Side-chain recognition between a minibinder and a DUF2147 protein

The target is a DUF2147 domain-containing protein from Cellvibrionaceae, and the sequence shown may be one domain of it.

Target sequence: MVHCQQSIPNIITKEKNMRSIKTLAWAALIALSASTQANDEVLGQWNTLDRFGEPESLVELYREGDTLQGKIIKLYDPAKQNAVCEECFDHRENQPIAGLVFITGLESAGDQWVNGTVLDPETGSEYDCKLWLDGDTLKLKAGFGFIAQTREWSRAAD

Starting minibinder, 93 residues: QELLERLRKEFKEINKTFREEMKEEAKRKKKKGDDELFTEKFMKKFYKAYKKLRKAYKKARKRLQKNPSDGGLASAISELDRTLDEVIRSIRQ

Modelled complex:
Amino acid sequence: MVHCQQSIPNIITKEKNMRSIKTLAWAALIALSASTQANDEVLGQWNTLDRFGEPESLVELYREGDTLQGKIIKLYDPAKQNAVCEECFDHRENQPIAGLVFITGLESAGDQWVNGTVLDPETGSEYDCKLWLDGDTLKLKAGFGFIAQTREWSRAAD
Amino acid sequence: QELLERLRKEFKEINKTFREEMKEEAKRKKKKGDDELFTEKFMKKFYKAYKKLRKAYKKARKRLQKNPSDGGLASAISELDRTLDEVIRSIRQ
Repeated sequence: MVHCQQSIPNIITKEKNMRSIKTLAWAALIALSASTQANDEVLGQWNTLDRFGEPESLVELYREGDTLQGKIIKLYDPAKQNAVCEECFDHRENQPIAGLVFITGLESAGDQWVNGTVLDPETGSEYDCKLWLDGDTLKLKAGFGFIAQTREWSRAAD
Repeated sequence: QELLERLRKEFKEINKTFREEMKEEAKRKKKKGDDELFTEKFMKKFYKAYKKLRKAYKKARKRLQKNPSDGGLASAISELDRTLDEVIRSIRQ
């Protein structure tokens, strides 16, 4: 009774259901986007912080259709002004880090933006991400499911 | 070159698969999700595995540049898939 049969039917059924569920899940996420207007407070310019708590970059969060995107506006270290994404492997390969779209695919869900992707331009690695506001602080959680690290961004003065 | 762009697209799909497998591995370790030391250790394993994938991609791209052919592309993709399997096994134990 070693019975890989249970795995096989479940996998096949799951794939059919996952296609239908994925379609319905997107529709359900669209329906939940009724709270999207509450989430628009994240839009605008934010300072990312280095490991010492000093401003590292200025980024902008903005809408692209129904999703939220993030772009690096500039790097505060003058020595990195002309830095490029050397380790990027897609269309961002060797593109200037200033102006680089590094956060994509975030979907509105209640008071959070979820299911996004964030690129680390120094390593070329990508992580799942979500973000939300905690008071005046933006929280960006990046990683894989429950195993992730949270960074705090401050709104840029202007 | 179009073959290099096809290889790049395939590596993008490999990275997508890798990230999904990292999410599944994180689910298997759910009881340690809030442990800072465990999280750092897990992310370090990810960084190591990702670097191996990236290095394999760079090598495959260079070889395809020197010898562009449909057979070379297929071989490059096969080697990337093998590397993906290797790093997933490493992440799992």

The site combines strand residues, including G124 to D128, with loops bearing F89, F144, I147 and the acidic E86, E87, D90 and E93. The binder meets it with helices 1 and 2. All structures and outcomes here come from calculation, and none from experiment. Each variant is made from the running best and compared with it.

1. F46Y, in helix 2, is predicted to improve binding. Tyrosine preserves the phenylalanine's contacts with target S125, Y127 and F144 and adds a hydrogen bond to the backbone of target E126. Its hydroxyl probably supplies a polar anchor without sacrificing aromatic packing. This variant becomes the running best.

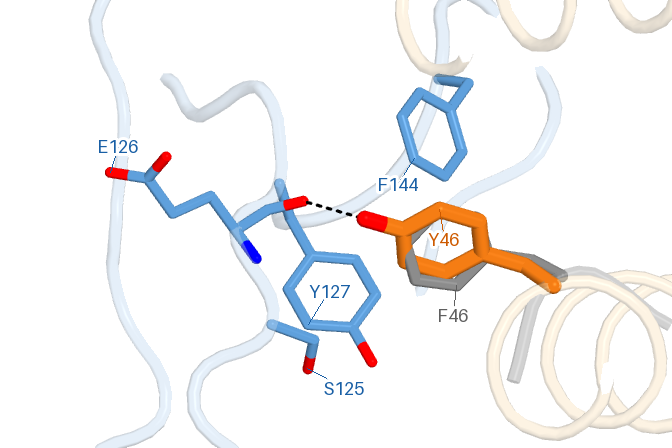
F46Y beside target S125, E126, Y127 and F144, with the old side chain gray, the new one orange and target residues blue. In every panel, a dashed line is a polar contact in that particular model; the discussion ignores those that don't recur across predictions.

2. Y46R is strongly disfavored by the calculation. Arginine still meets target Y127 and F144 and hydrogen-bonds to S125, but the bond to the E126 backbone disappears. A flexible, charged chain seems a poor substitute for a phenol ring among these aromatic neighbors. Y46 stays.

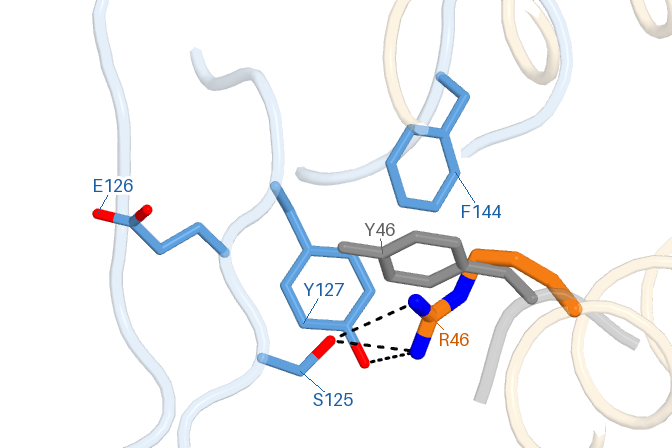
Y46R with target S125, E126, Y127 and F144.

3. F11I, in helix 1, is expected to hurt considerably. Phenylalanine rests against target F89, whereas isoleucine only grazes it. Binder R54 and R61 gain contact with F89 as K12 loses it. The shorter, branched side chain apparently cannot reproduce the fit between two rings, and F11 is retained.

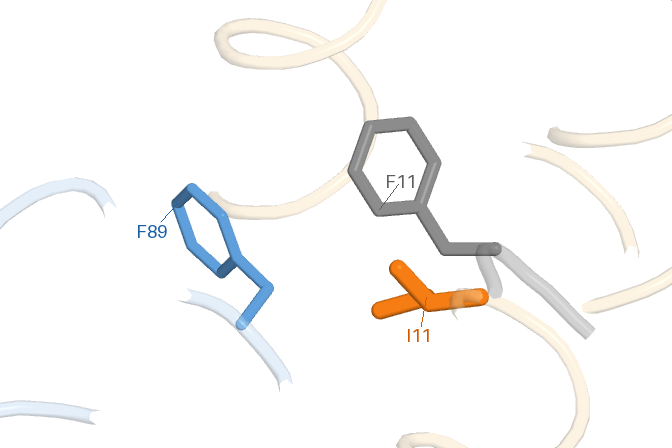
F11I with target F89.

4. T39S+Y47S, both in helix 2, performs about like the running best in silico. Binder T39 lies against target I147 and A148, and Y47 against T123, while the serines merely brush these residues. Neither contact appears essential, and the pair is not kept.

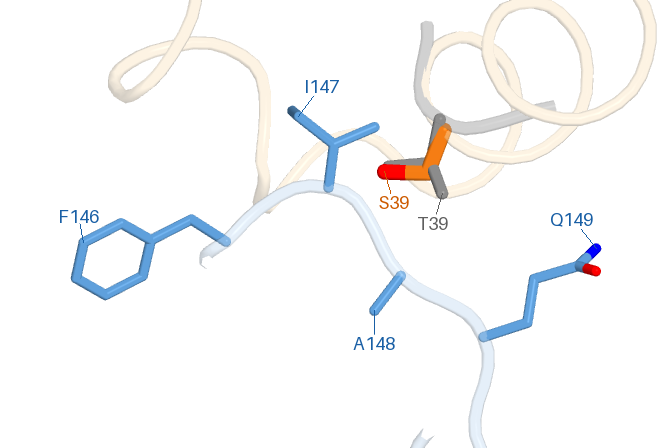
T39S with target F146, I147, A148 and Q149.

5. K23R, in helix 1, is favored by the calculation. Arginine maintains the lysine's salt bridge to target D128 but gives up contact with F144, and binder R19 loses its own bridge to D128. A guanidinium group may pair better with this carboxylate, though the contacts alone do not explain the gain. R23 joins Y46 in the running best.

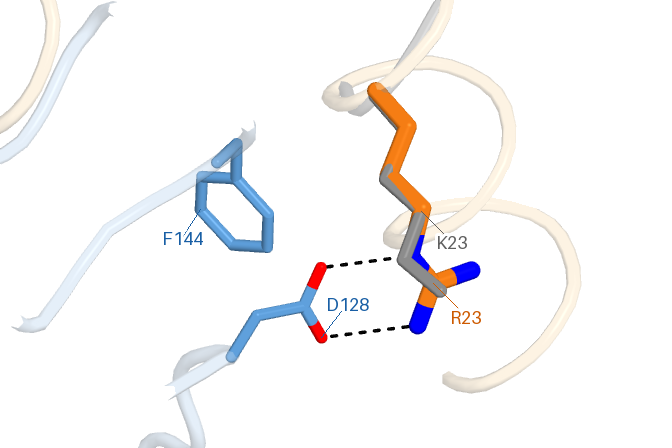
K23R with target D128 and F144.

6. R54Y, in helix 2, leaves predicted binding about the same. Arginine forms a salt bridge with target E87 and hydrogen-bonds to the backbone of E86, E87 and C88. Tyrosine retains the E86 bond and contact with E87. New contacts, binder Y57 with target F89 and binder K58 with target E93, may compensate. R54 remains.

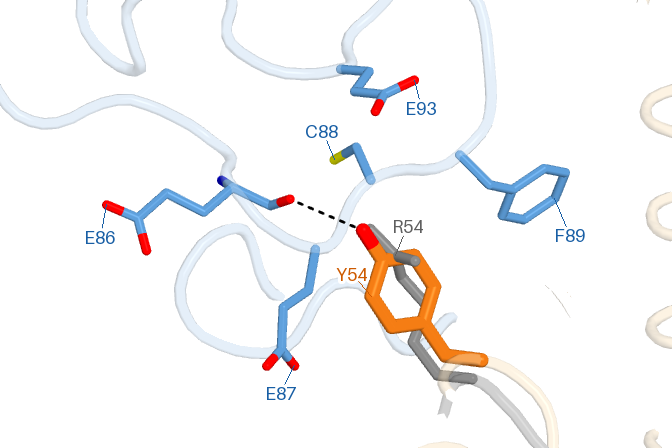
R54Y with target E86, E87, C88, F89 and E93.

7. K58D, in helix 2, is expected neither to help nor to hurt. The lysine only skims target E87, and aspartate makes no lasting contact. Binder R54 also loses its salt bridge to E87, which suggests that this pairing is dispensable. The change is set aside.

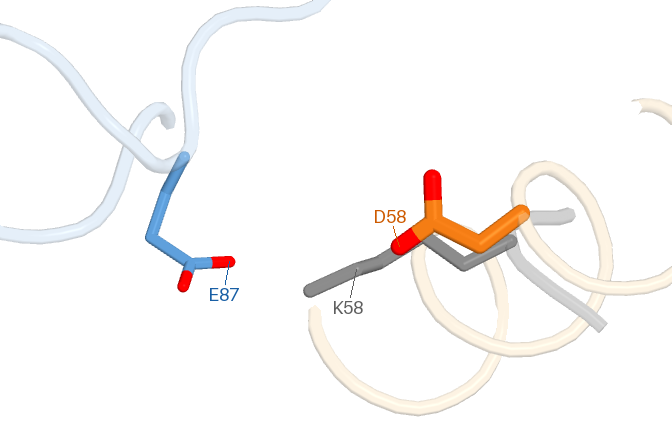
K58D with target E87.

8. R23Q underperforms in silico. Glutamine still reaches target D128, but a neutral hydrogen bond replaces the salt bridge. Binder R19 regains its bridge to D128 without making up the difference. Position 23 therefore seems to benefit from a positive charge of its own, and arginine stays.

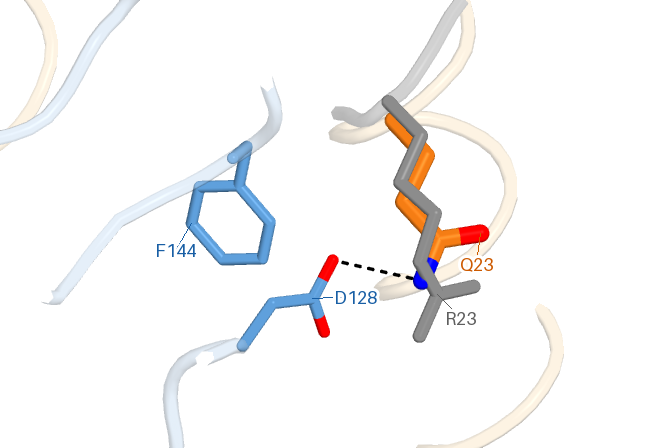
R23Q with target D128 and F144.

9. R19D+R61V, in helices 1 and 2 respectively, is predicted to impair binding severely. In the running best, R19 lies against target F144 and pairs with E126, while R61 pairs with target E93. The variant cannot be placed reliably on the target, so its contacts are unknown. Removing both positive charges and putting an acid near E126 is a plausible cause, but the changes cannot be judged separately. Both are discarded.

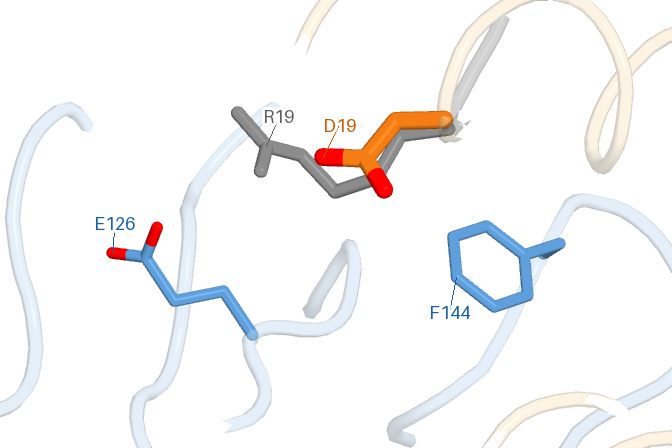
R19D with target E126 and F144, the variant laid onto the earlier design's pose.

10. E40I, in helix 2, makes no clear difference to the calculation. Glutamate and isoleucine alike make only glancing contact with target Q149, so a hydrophobic side chain probably finds little to bury here. E40 is kept.

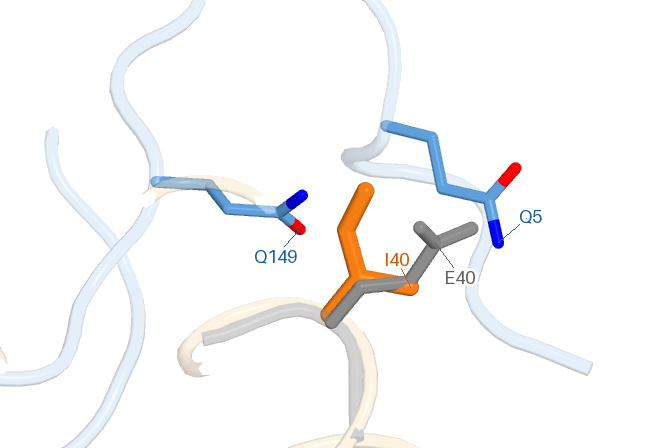
E40I with target Q5 and Q149, the old binder laid onto the new pose.

11. For F38Y, in helix 2, predicted binding is essentially unchanged. Either ring sits against target I147, and the added hydroxyl finds no hydrogen-bonding partner on the target. The ring appears to be the useful part, and F38 remains.

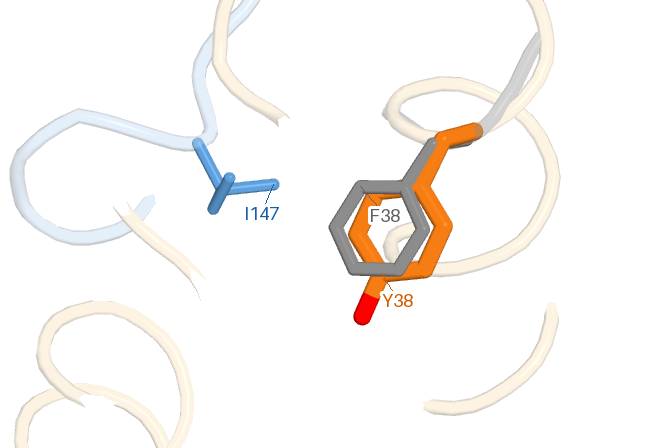
F38Y with target I147.

12. M43S, in helix 2, underperforms by a wide margin in silico. Methionine reaches target Y127, G143 and A148, whereas serine holds no persistent contact. The small polar side chain probably leaves empty a space that the long, pliable nonpolar one fills. M43 is retained.

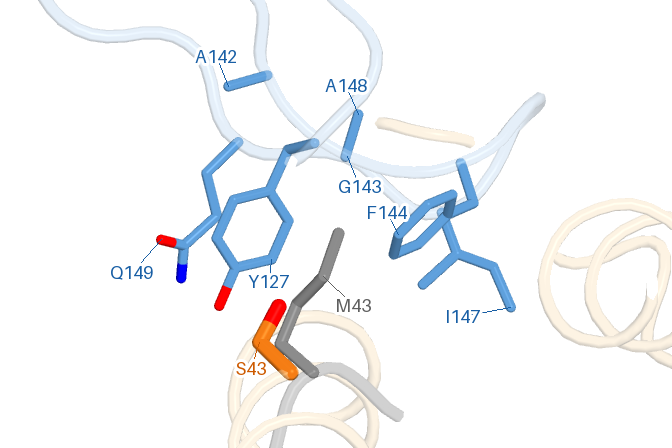
M43S with target Y127, A142, G143, F144, I147, A148 and Q149.

13. Y46K+R54K is disfavored by the calculation. K46 touches target Y127 and F144 but lacks the tyrosine's bond to the E126 backbone. K54 preserves the salt bridge to target E87 but loses the arginine's backbone hydrogen bonds. Variants 2 and 6 make position 46 the likelier cause, although this pair cannot settle it. Neither change is adopted.

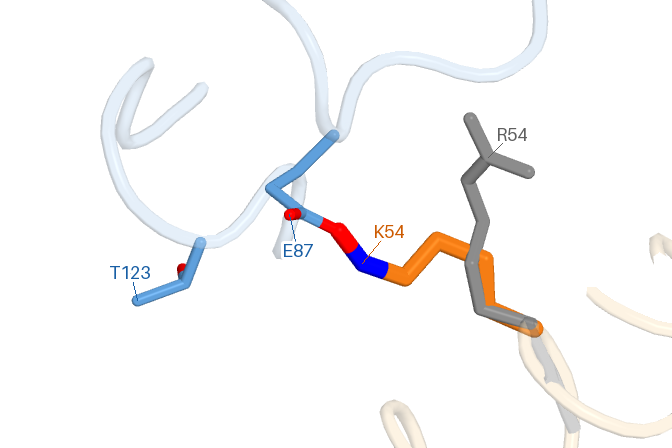
R54K with target E87 and T123, the old binder laid onto the new pose.

14. K12V+G33L, in helix 1 and the following loop, has no clear predicted effect on binding. Valine keeps the lysine's contact with target F89 and adds D90, while leucine settles against target F146, which glycine scarcely reaches. These added contacts bring no evident net benefit, and the running best stands.

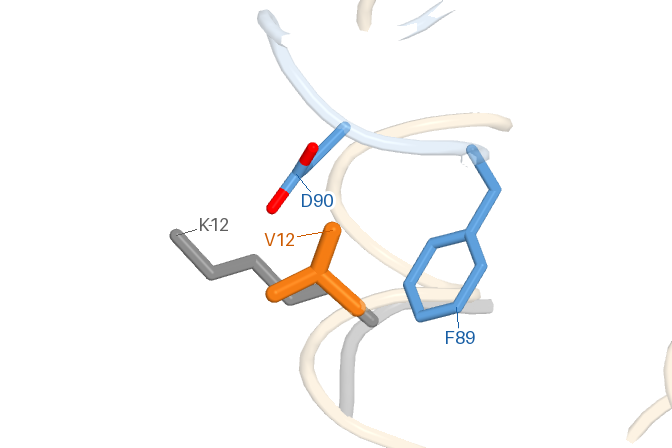
K12V with target F89 and D90.

15. K30Y+Y46H is expected to hurt. In the binder's loop, Y30 extends the lysine's contact with target F146 to I147. H46 stays against target Y127 and F144, but the E126 backbone bond is lost, perhaps because histidine is too short. That loss may explain the result, though the changes are not tested apart. The pair is dropped.

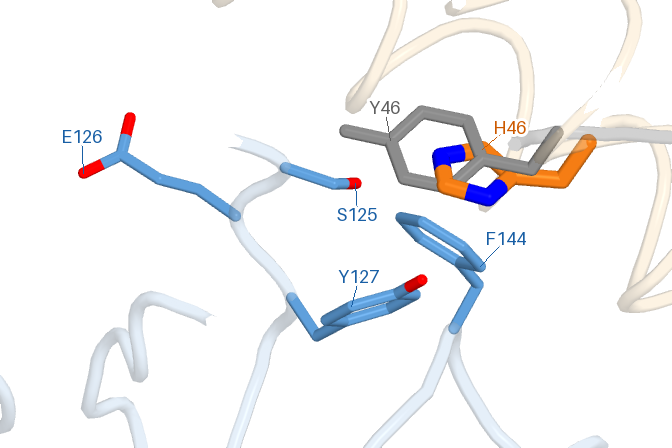
Y46H with target S125, E126, Y127 and F144.

16. Y46T is predicted to impair binding. Threonine retains contact with target F144 but loses both Y127 and the E126 bond, and binder Y50 parts from target G124. New polar contacts from binder R8 and R19 do not offset this. A hydroxyl evidently needs the ring's reach and bulk to be useful here, so Y46 stays.

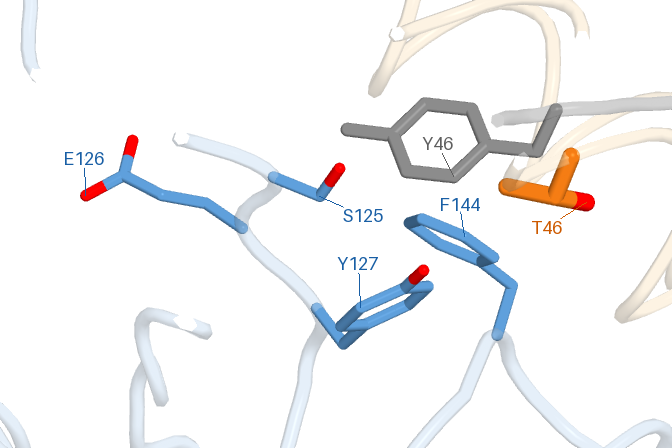
Y46T with target S125, E126, Y127 and F144.

17. Y47P+Y50F, both in helix 2, outperforms the running best in silico. Proline keeps the contact with target T123. F50 gives up the tyrosine's hydrogen bonds to the backbone of target E87 and G124, stays against G124 and S125, and gains F89. In helix 1, N15 gains a hydrogen bond to target E126, and R19 engages target T117 and D128. Proline usually strains a helix, so a slight reseating may contribute, but neither change can be credited alone. Both are carried forward.

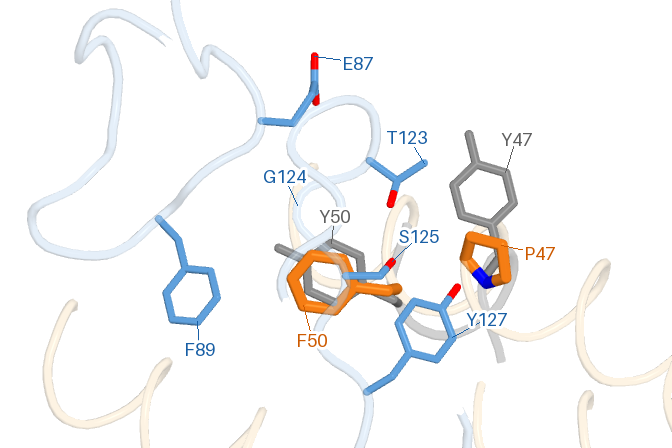
Y47P+Y50F with target E87, F89, T123, G124, S125 and Y127.

The best design overall is variant 17, which carries K23R+F46Y+Y47P+Y50F. The calculation strongly favors it over the starting design and models its interface with confidence.

Final sequence: QELLERLRKEFKEINKTFREEMREEAKRKKKKGDDELFTEKFMKKYPKAFKKLRKAYKKARKRLQKNPSDGGLASAISELDRTLDEVIRSIRQ

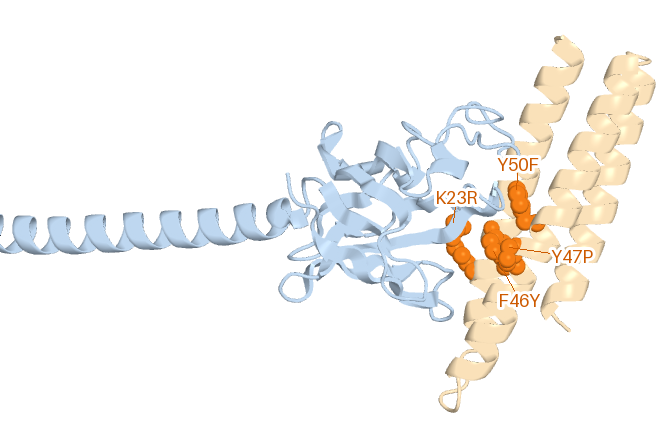
The final complex, with the target pale blue, the binder pale orange and side chains that differ from the start as orange spheres.

The predictions favor a binder that covers the target's exposed aromatic residues with substantial nonpolar side chains. Binder position 11 prefers phenylalanine against target F89, and position 43 a long side chain such as methionine beside target Y127. Position 46 prefers tyrosine, which lies against target Y127 and F144 while bonding to the E126 backbone. F50 is favored together with P47. Binder F38 and F42 cover target I147, with tyrosine tolerated at 38.

Around this core, the predictions favor positive charge facing target acids, most clearly arginine at binder position 23 opposite D128. R19, facing E126 and D128, and R61, facing E93, are best retained, though they are only tested together. Binder positions 12, 33, 39, 40, 54 and 58 tolerate at least one substitution without clear gain. The changes to avoid are shrinking F11 or M43, replacing Y46, neutralizing R23, and removing R19 and R61 together.